Client: What does a binder have to offer a surface this crowded with arginine and lysine?

Consultant: That is the problem posed by this site on a PadR family transcriptional regulator from the Bacteroidota/Chlorobiota group. Long, positively charged side chains surround small polar residues and exposed backbone, and a binder must make up for the water it displaces from them. Every structure and outcome here is a computed prediction, which real binding may not follow.

Client: The target sequence is: MKETNLGEFQEVILLVILSQENRTYGAEIQRVLKEDLDRTISRGSLHTALTRLEQKGFITSEIGGATRERGGRRKKFFSVSNSGRASLIEAREIRERLWNKVPQVVLKGI

The starting 90-residue minibinder is: DIESYILQAAQVMQQLLQVDDNDLEGRQALVQRAQELLQKIKGSLNNEFVRILARFFYLYMDEDDDVDDEEFDKALRKFLEYYRNYLELV

Consultant: We compare each step with the working design, the best one so far. All changes are to the binder.

Client: I'm tempted to drop D to L at position 62 with E to M at position 63. Would I miss a better binder?

Consultant: No, drop it; predicted binding falls sharply. In the binder's loop, D62 forms a salt bridge with target R43 and backbone hydrogen bonds to R43 and Q30, while E63 rests against target T40 and S42. The variant has no reliable placement, and neither change can be blamed alone.

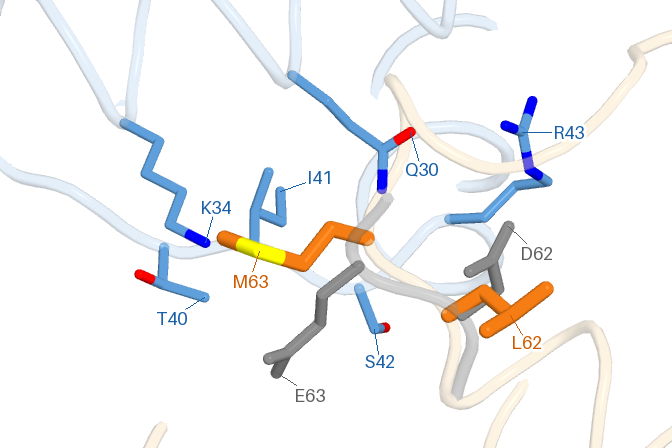
Changes at 62 and 63 overlaid on the earlier pose near target S42 and R43, with old side chains gray, new ones orange and target residues blue. Each close-up shows one of several predicted models, with close polar atoms joined by dashes; the text follows the consensus of the predictions, so the two can differ.

Client: Say whether Y to F at position 60 raises binding.

Consultant: It doesn't; predicted binding is flat, so Y stays. Removing the hydroxyl from this third-helix residue costs a hydrogen bond to target S45, and a backbone bond to R43 also goes. Packing on target G44 and backbone bonds to S42 and G44 persist, suggesting the hydroxyl is dispensable.

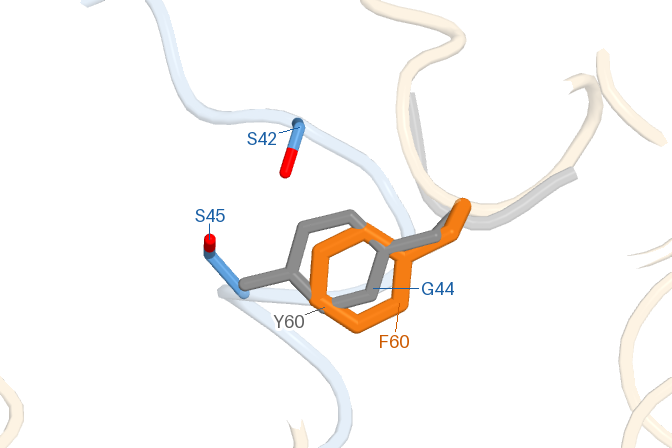
Y to F at position 60, beside target S42, G44 and S45.

Client: Does binding survive D to A at position 21 intact?

Consultant: No, it weakens greatly in the prediction, with no dependable pose. This loop aspartate lies against target A49 and R52 and forms a salt bridge with the arginine. Alanine cannot pair with that charge, which probably explains the loss.

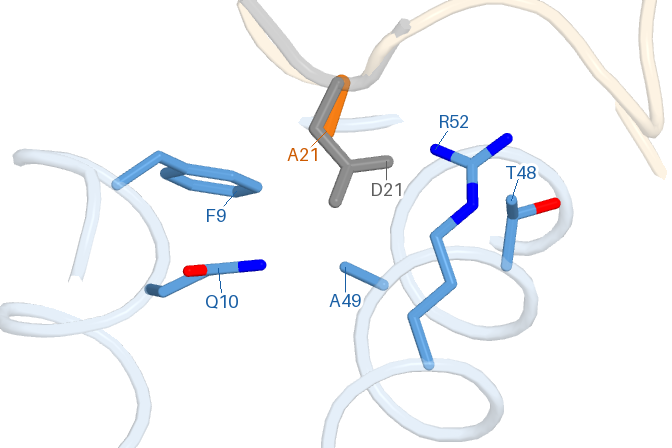
D to A at position 21, overlaid on the earlier pose near target A49 and R52.

Client: Would skipping N to T at position 22 with D to L at position 69 cost me a better binder?

Consultant: No, skip it; modelled binding drops steeply and the placement becomes uncertain. Loop residue N22 only grazes target G7 and F9. D69, in the fourth helix, pairs with target R43 and hydrogen-bonds to the G26 backbone. Leucine's side chain can do neither, making it the likelier culprit, though this step can't separate them.

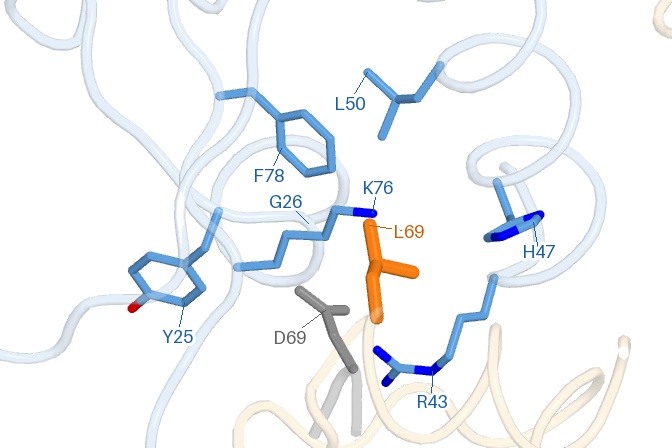
D to L at position 69, near target G26, R43 and K76.

Client: Tell me whether E to F at position 63 with E to P at position 70 raises binding.

Consultant: It doesn't; it is predicted to lower it severely, leaving no trustworthy pose. Binder E70 has no steady target contact, but proline could distort its helix. Phenylalanine might also crowd target T40 and S42, where E63 sits.

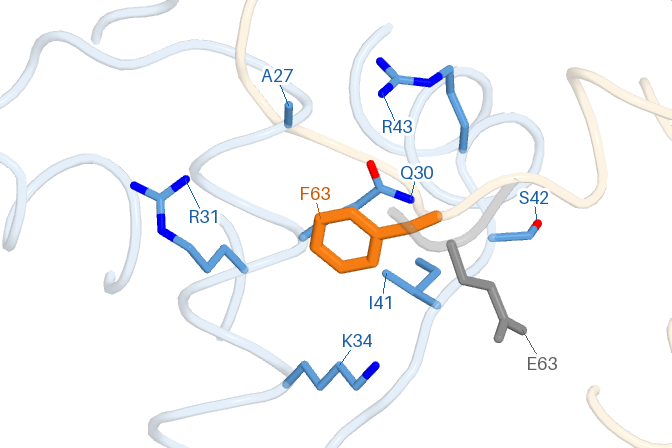
E to F at position 63, overlaid on the earlier pose near target K34 and S42.

Client: Does binding hold up under R to H at position 27?

Consultant: Yes, it is expected to stay level, and we retain R. From the second helix, arginine packs against target S45 and hydrogen-bonds to it, whereas the shorter histidine only brushes it. That bond seems to contribute little.

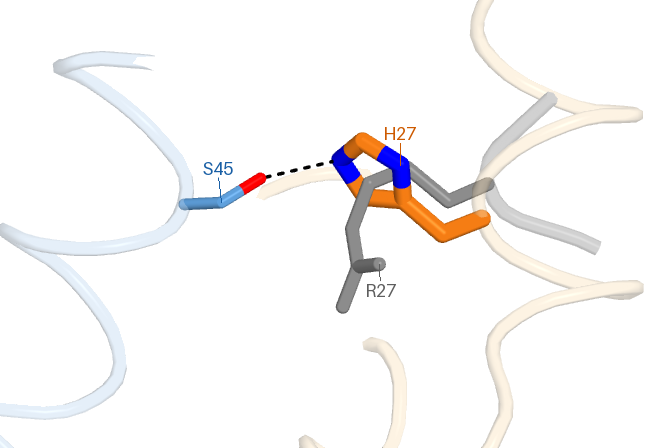
R to H at position 27, beside target S45.

Client: I'm inclined to leave out M to P at position 61 with D to I at position 66. Would I miss an improvement?

Consultant: No, leave it out; computed binding is far worse, with no settled pose. Binder M61 just reaches target S42, and loop residue D66 has a backbone hydrogen bond with target R73. Proline might disturb the third helix beside binder Y60, but the isoleucine could matter too.

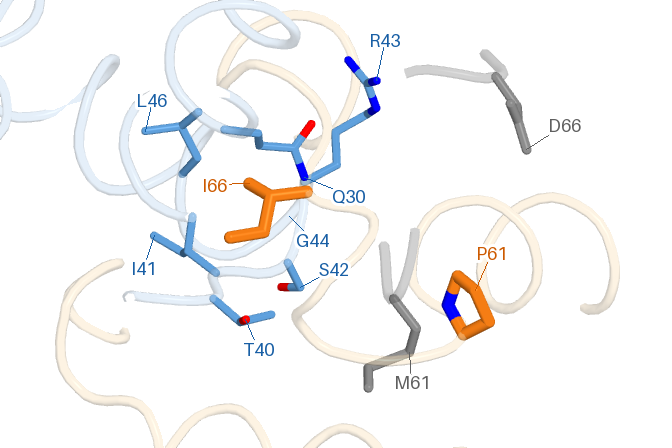
Changes at 61 and 66, overlaid on the earlier pose near target S42 and R43.

Client: Say whether D to K at position 65 raises binding.

Consultant: It doesn't; the prediction is about the same, so D remains for now. This loop aspartate touches target A27 and forms a salt bridge with R31. Lysine merely packs against R31, while binder V67 gains packing on target R43. Even reversing the charge is tolerated here.

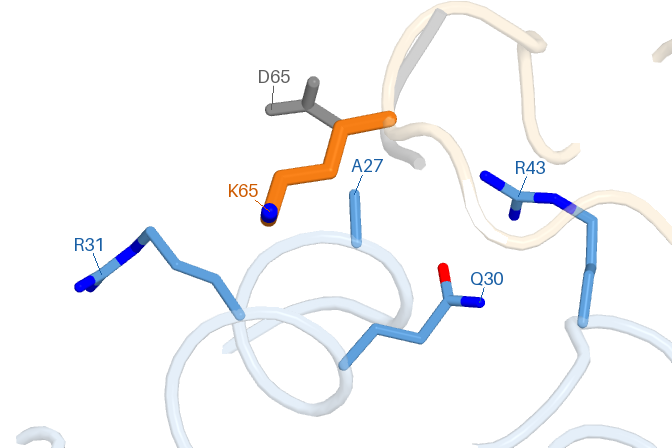
D to K at position 65, near target A27, R31 and R43.

Client: Does binding survive Q to F at position 18 with F to M at position 72?

Consultant: No, it is predicted to weaken drastically, and no convincing pose emerges. Q18, in the first helix, hydrogen-bonds through its backbone to target R52. F72, in the fourth, covers target R43, G44 and H47. Flexible methionine may replace that flat ring poorly, but the new bulk at 18 is also suspect.

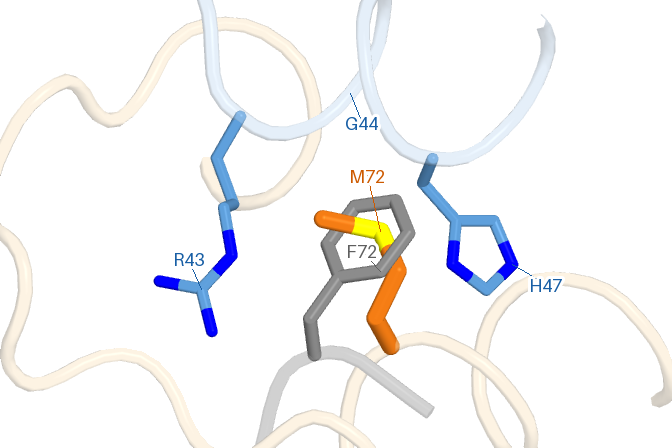
F to M at position 72, against target R43, G44 and H47.

Client: If I drop D to N at position 62 with E to K at position 70, do I miss a better binder?

Consultant: No, it is modelled to bind about the same, so neither carries forward. N62 gives up the salt bridge to target R43 but keeps its backbone bonds to Q30 and R43, and K70 skims target G72. Binder L76 gains packing on target H47, while binder Y60 loses its backbone bond to R43. The charge at 62 appears optional.

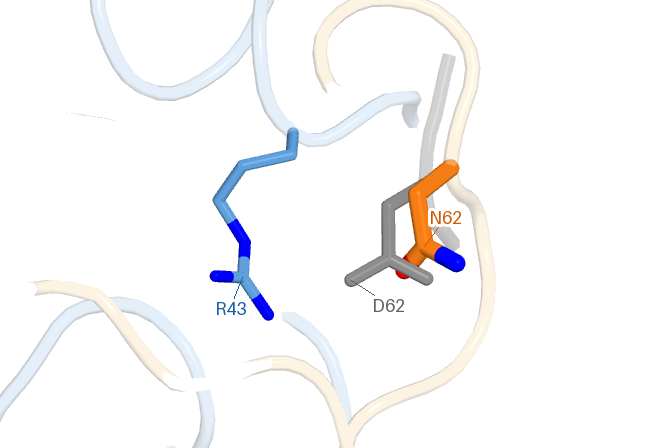
D to N at position 62, beside target R43.

Client: Tell me whether D to H at position 69 with D to E at position 73 raises binding.

Consultant: It doesn't; predicted binding falls a long way, without a reliable pose. Mostly neutral histidine is a poor substitute for D69 opposite target R43, and the longer glutamate may upset the hydrogen bond from binder D73 to target H47. Both replacements of D69 fare badly, though each comes with another change.

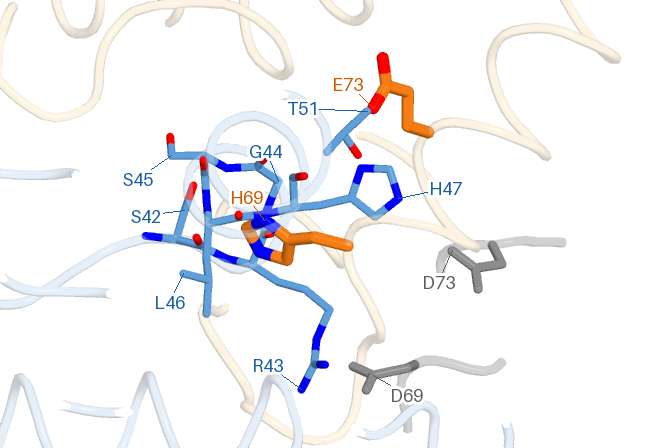
Changes at 69 and 73, overlaid on the earlier pose near target R43 and H47.

Client: Does binding survive D to P at position 21 intact?

Consultant: No, it suffers a large predicted loss, and the pose is again uncertain. Proline restricts the loop and, like alanine, has no charge to offer target R52. Two separate single changes now point to that salt bridge as an anchor.

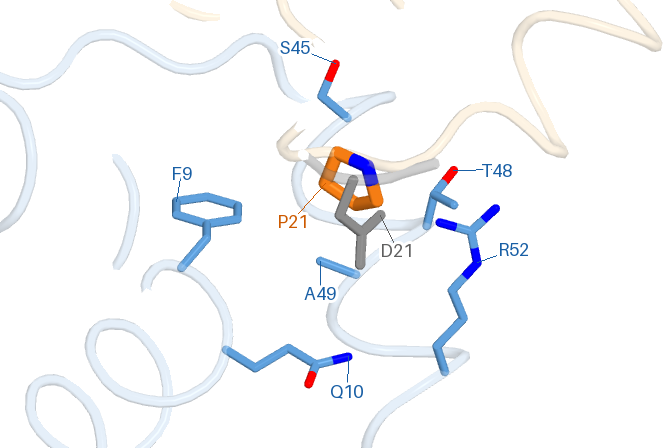
D to P at position 21, overlaid on the earlier pose near target A49 and R52.

Client: I'm tempted to drop N to D at position 22 with D to E at position 66. Would I miss a better binder?

Consultant: Yes, keep it; it is predicted to bind better and becomes the working design. Where N22 made only glancing contact, D22 packs on target G7 and hydrogen-bonds to the backbone of E8 and F9. A carboxylate suits exposed amides at the start of a helix, which may outweigh the nearby negative charge of E8. E66 loses the bond to target R73, so D22 is the more plausible contributor, though it isn't tried alone.

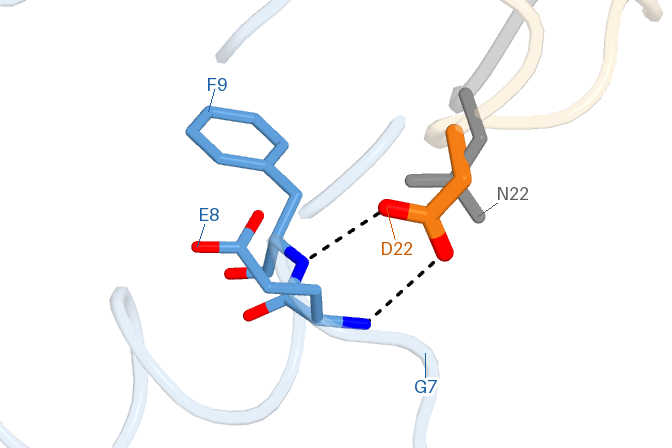
N to D at position 22, beside target G7, E8 and F9.

Client: Say whether R to K at position 84 raises binding.

Consultant: It doesn't; computed binding is unchanged, and R stays. This fourth-helix position keeps its charge, and neither residue makes steady contact with the target.

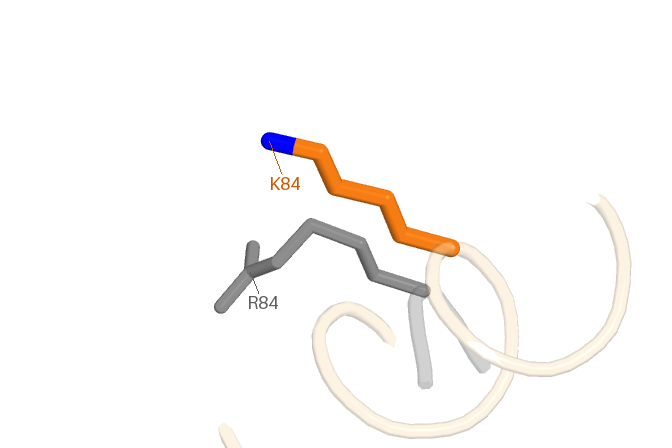
R to K at position 84, with no target residue close enough to draw.

Client: Does binding come through D to Q at position 68 intact?

Consultant: Yes, essentially intact in the prediction, so we stay with D. The loop aspartate packs on target R73, whereas glutamine only brushes R43. Hydrogen bonds also disappear between binder L17, D22 and Y60 and target R52, E8 and S45, respectively. The contacts don't explain why this costs so little.

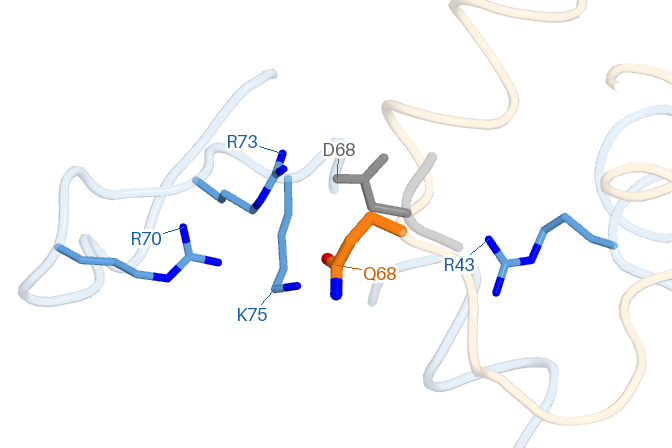
D to Q at position 68, near target R43 and R73.

Client: Would passing over R to M at position 27 with D to H at position 62 mean missing a better binder?

Consultant: No, pass it over; expected binding declines sharply, with no credible placement. Methionine forfeits the hydrogen bond to target S45, which seemed expendable earlier. That casts suspicion on histidine, which may fit beside target Q30 and R43 less well than aspartate or asparagine, but this remains an inference.

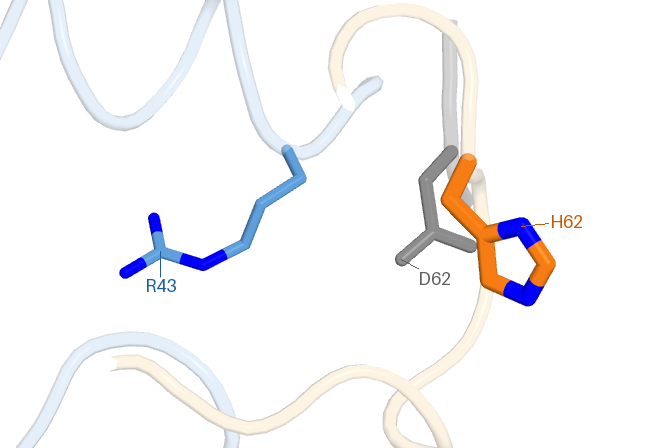
D to H at position 62, beside target R43.

Client: Tell me whether L to R at position 24 raises binding.

Consultant: It does in the prediction, and it joins the working design. The second-helix leucine has no steady target contact, and arginine ends up near target R39, a like charge. The contacts don't explain this gain.

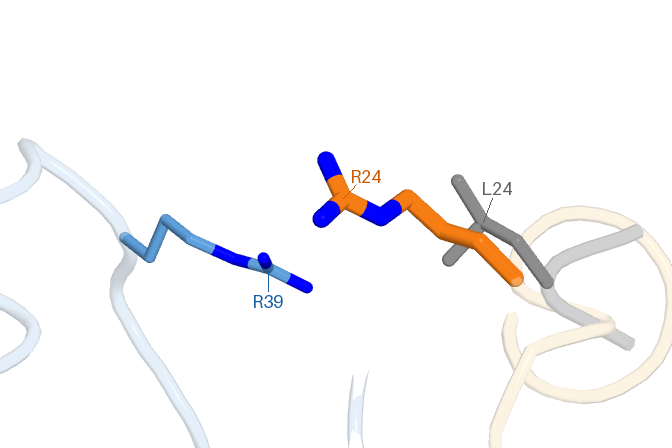
L to R at position 24, near target R39.

Client: Does binding survive E to V at position 63 with D to G at position 65?

Consultant: Yes, and it is predicted to improve, so both carry forward. V63 keeps the packing on target T40 and S42 and adds a backbone hydrogen bond to K34. D65, which in the working design packs on target A27 and pairs with R43 and R70, becomes a glycine that just grazes A27 and Q30. Binder D62 also loses its salt bridge to R43. Compact valine and flexible glycine may let the loop settle better, but the credit can't be divided.

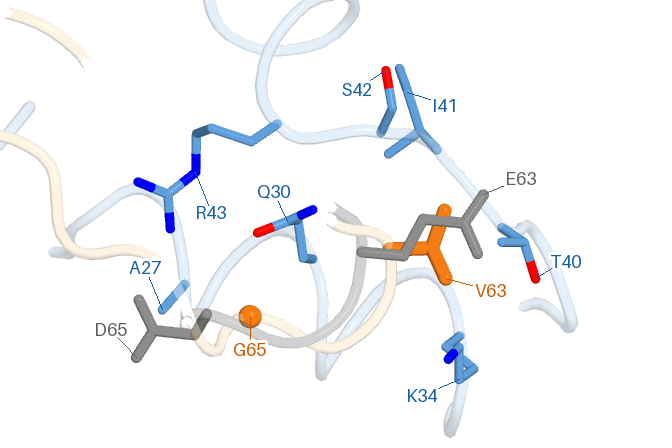
Changes at 63 and 65, near target A27, K34, T40 and S42.

Client: Which design is best overall?

Consultant: That one, carrying D22, R24, V63, G65 and E66. It has a confidently modelled interface and is predicted to bind far better than the start. Its sequence is: DIESYILQAAQVMQQLLQVDDDDREGRQALVQRAQELLQKIKGSLNNEFVRILARFFYLYMDVDGEVDDEEFDKALRKFLEYYRNYLELV

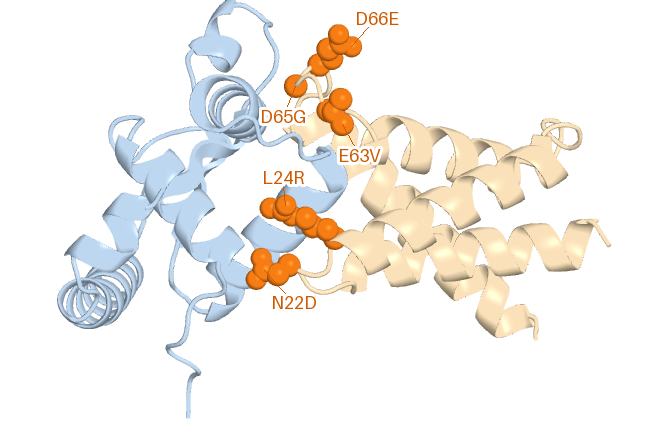
The final complex, with the target pale blue, the binder pale orange and the changed side chains as orange spheres.

Client: So what does this target want from a binder?

Consultant: The predictions favor acids in particular places. The clearest is binder D21 against target R52. Less certain, because their changes come in pairs, are D69 against target R43 and D22 against the backbone of target E8 and F9.

They also favor an aromatic ring at binder position 60 on target G44, and probably another at 72 across target R43, G44 and H47. The intervening loop does well with aspartate or asparagine at 62, valine at 63 and glycine at 65, holding target Q30, K34 and R43 through backbone bonds. Arginine at 24 is preferred for unclear reasons, while 27, 65, 68 and 84 tolerate the substitutions tried.

Avoid removing the acid at 21, and be wary of replacing D69, adding bulk at 62 or 63, or putting proline in the helices. Even on this positive surface, the predictions favor where an acid sits over how many the binder carries.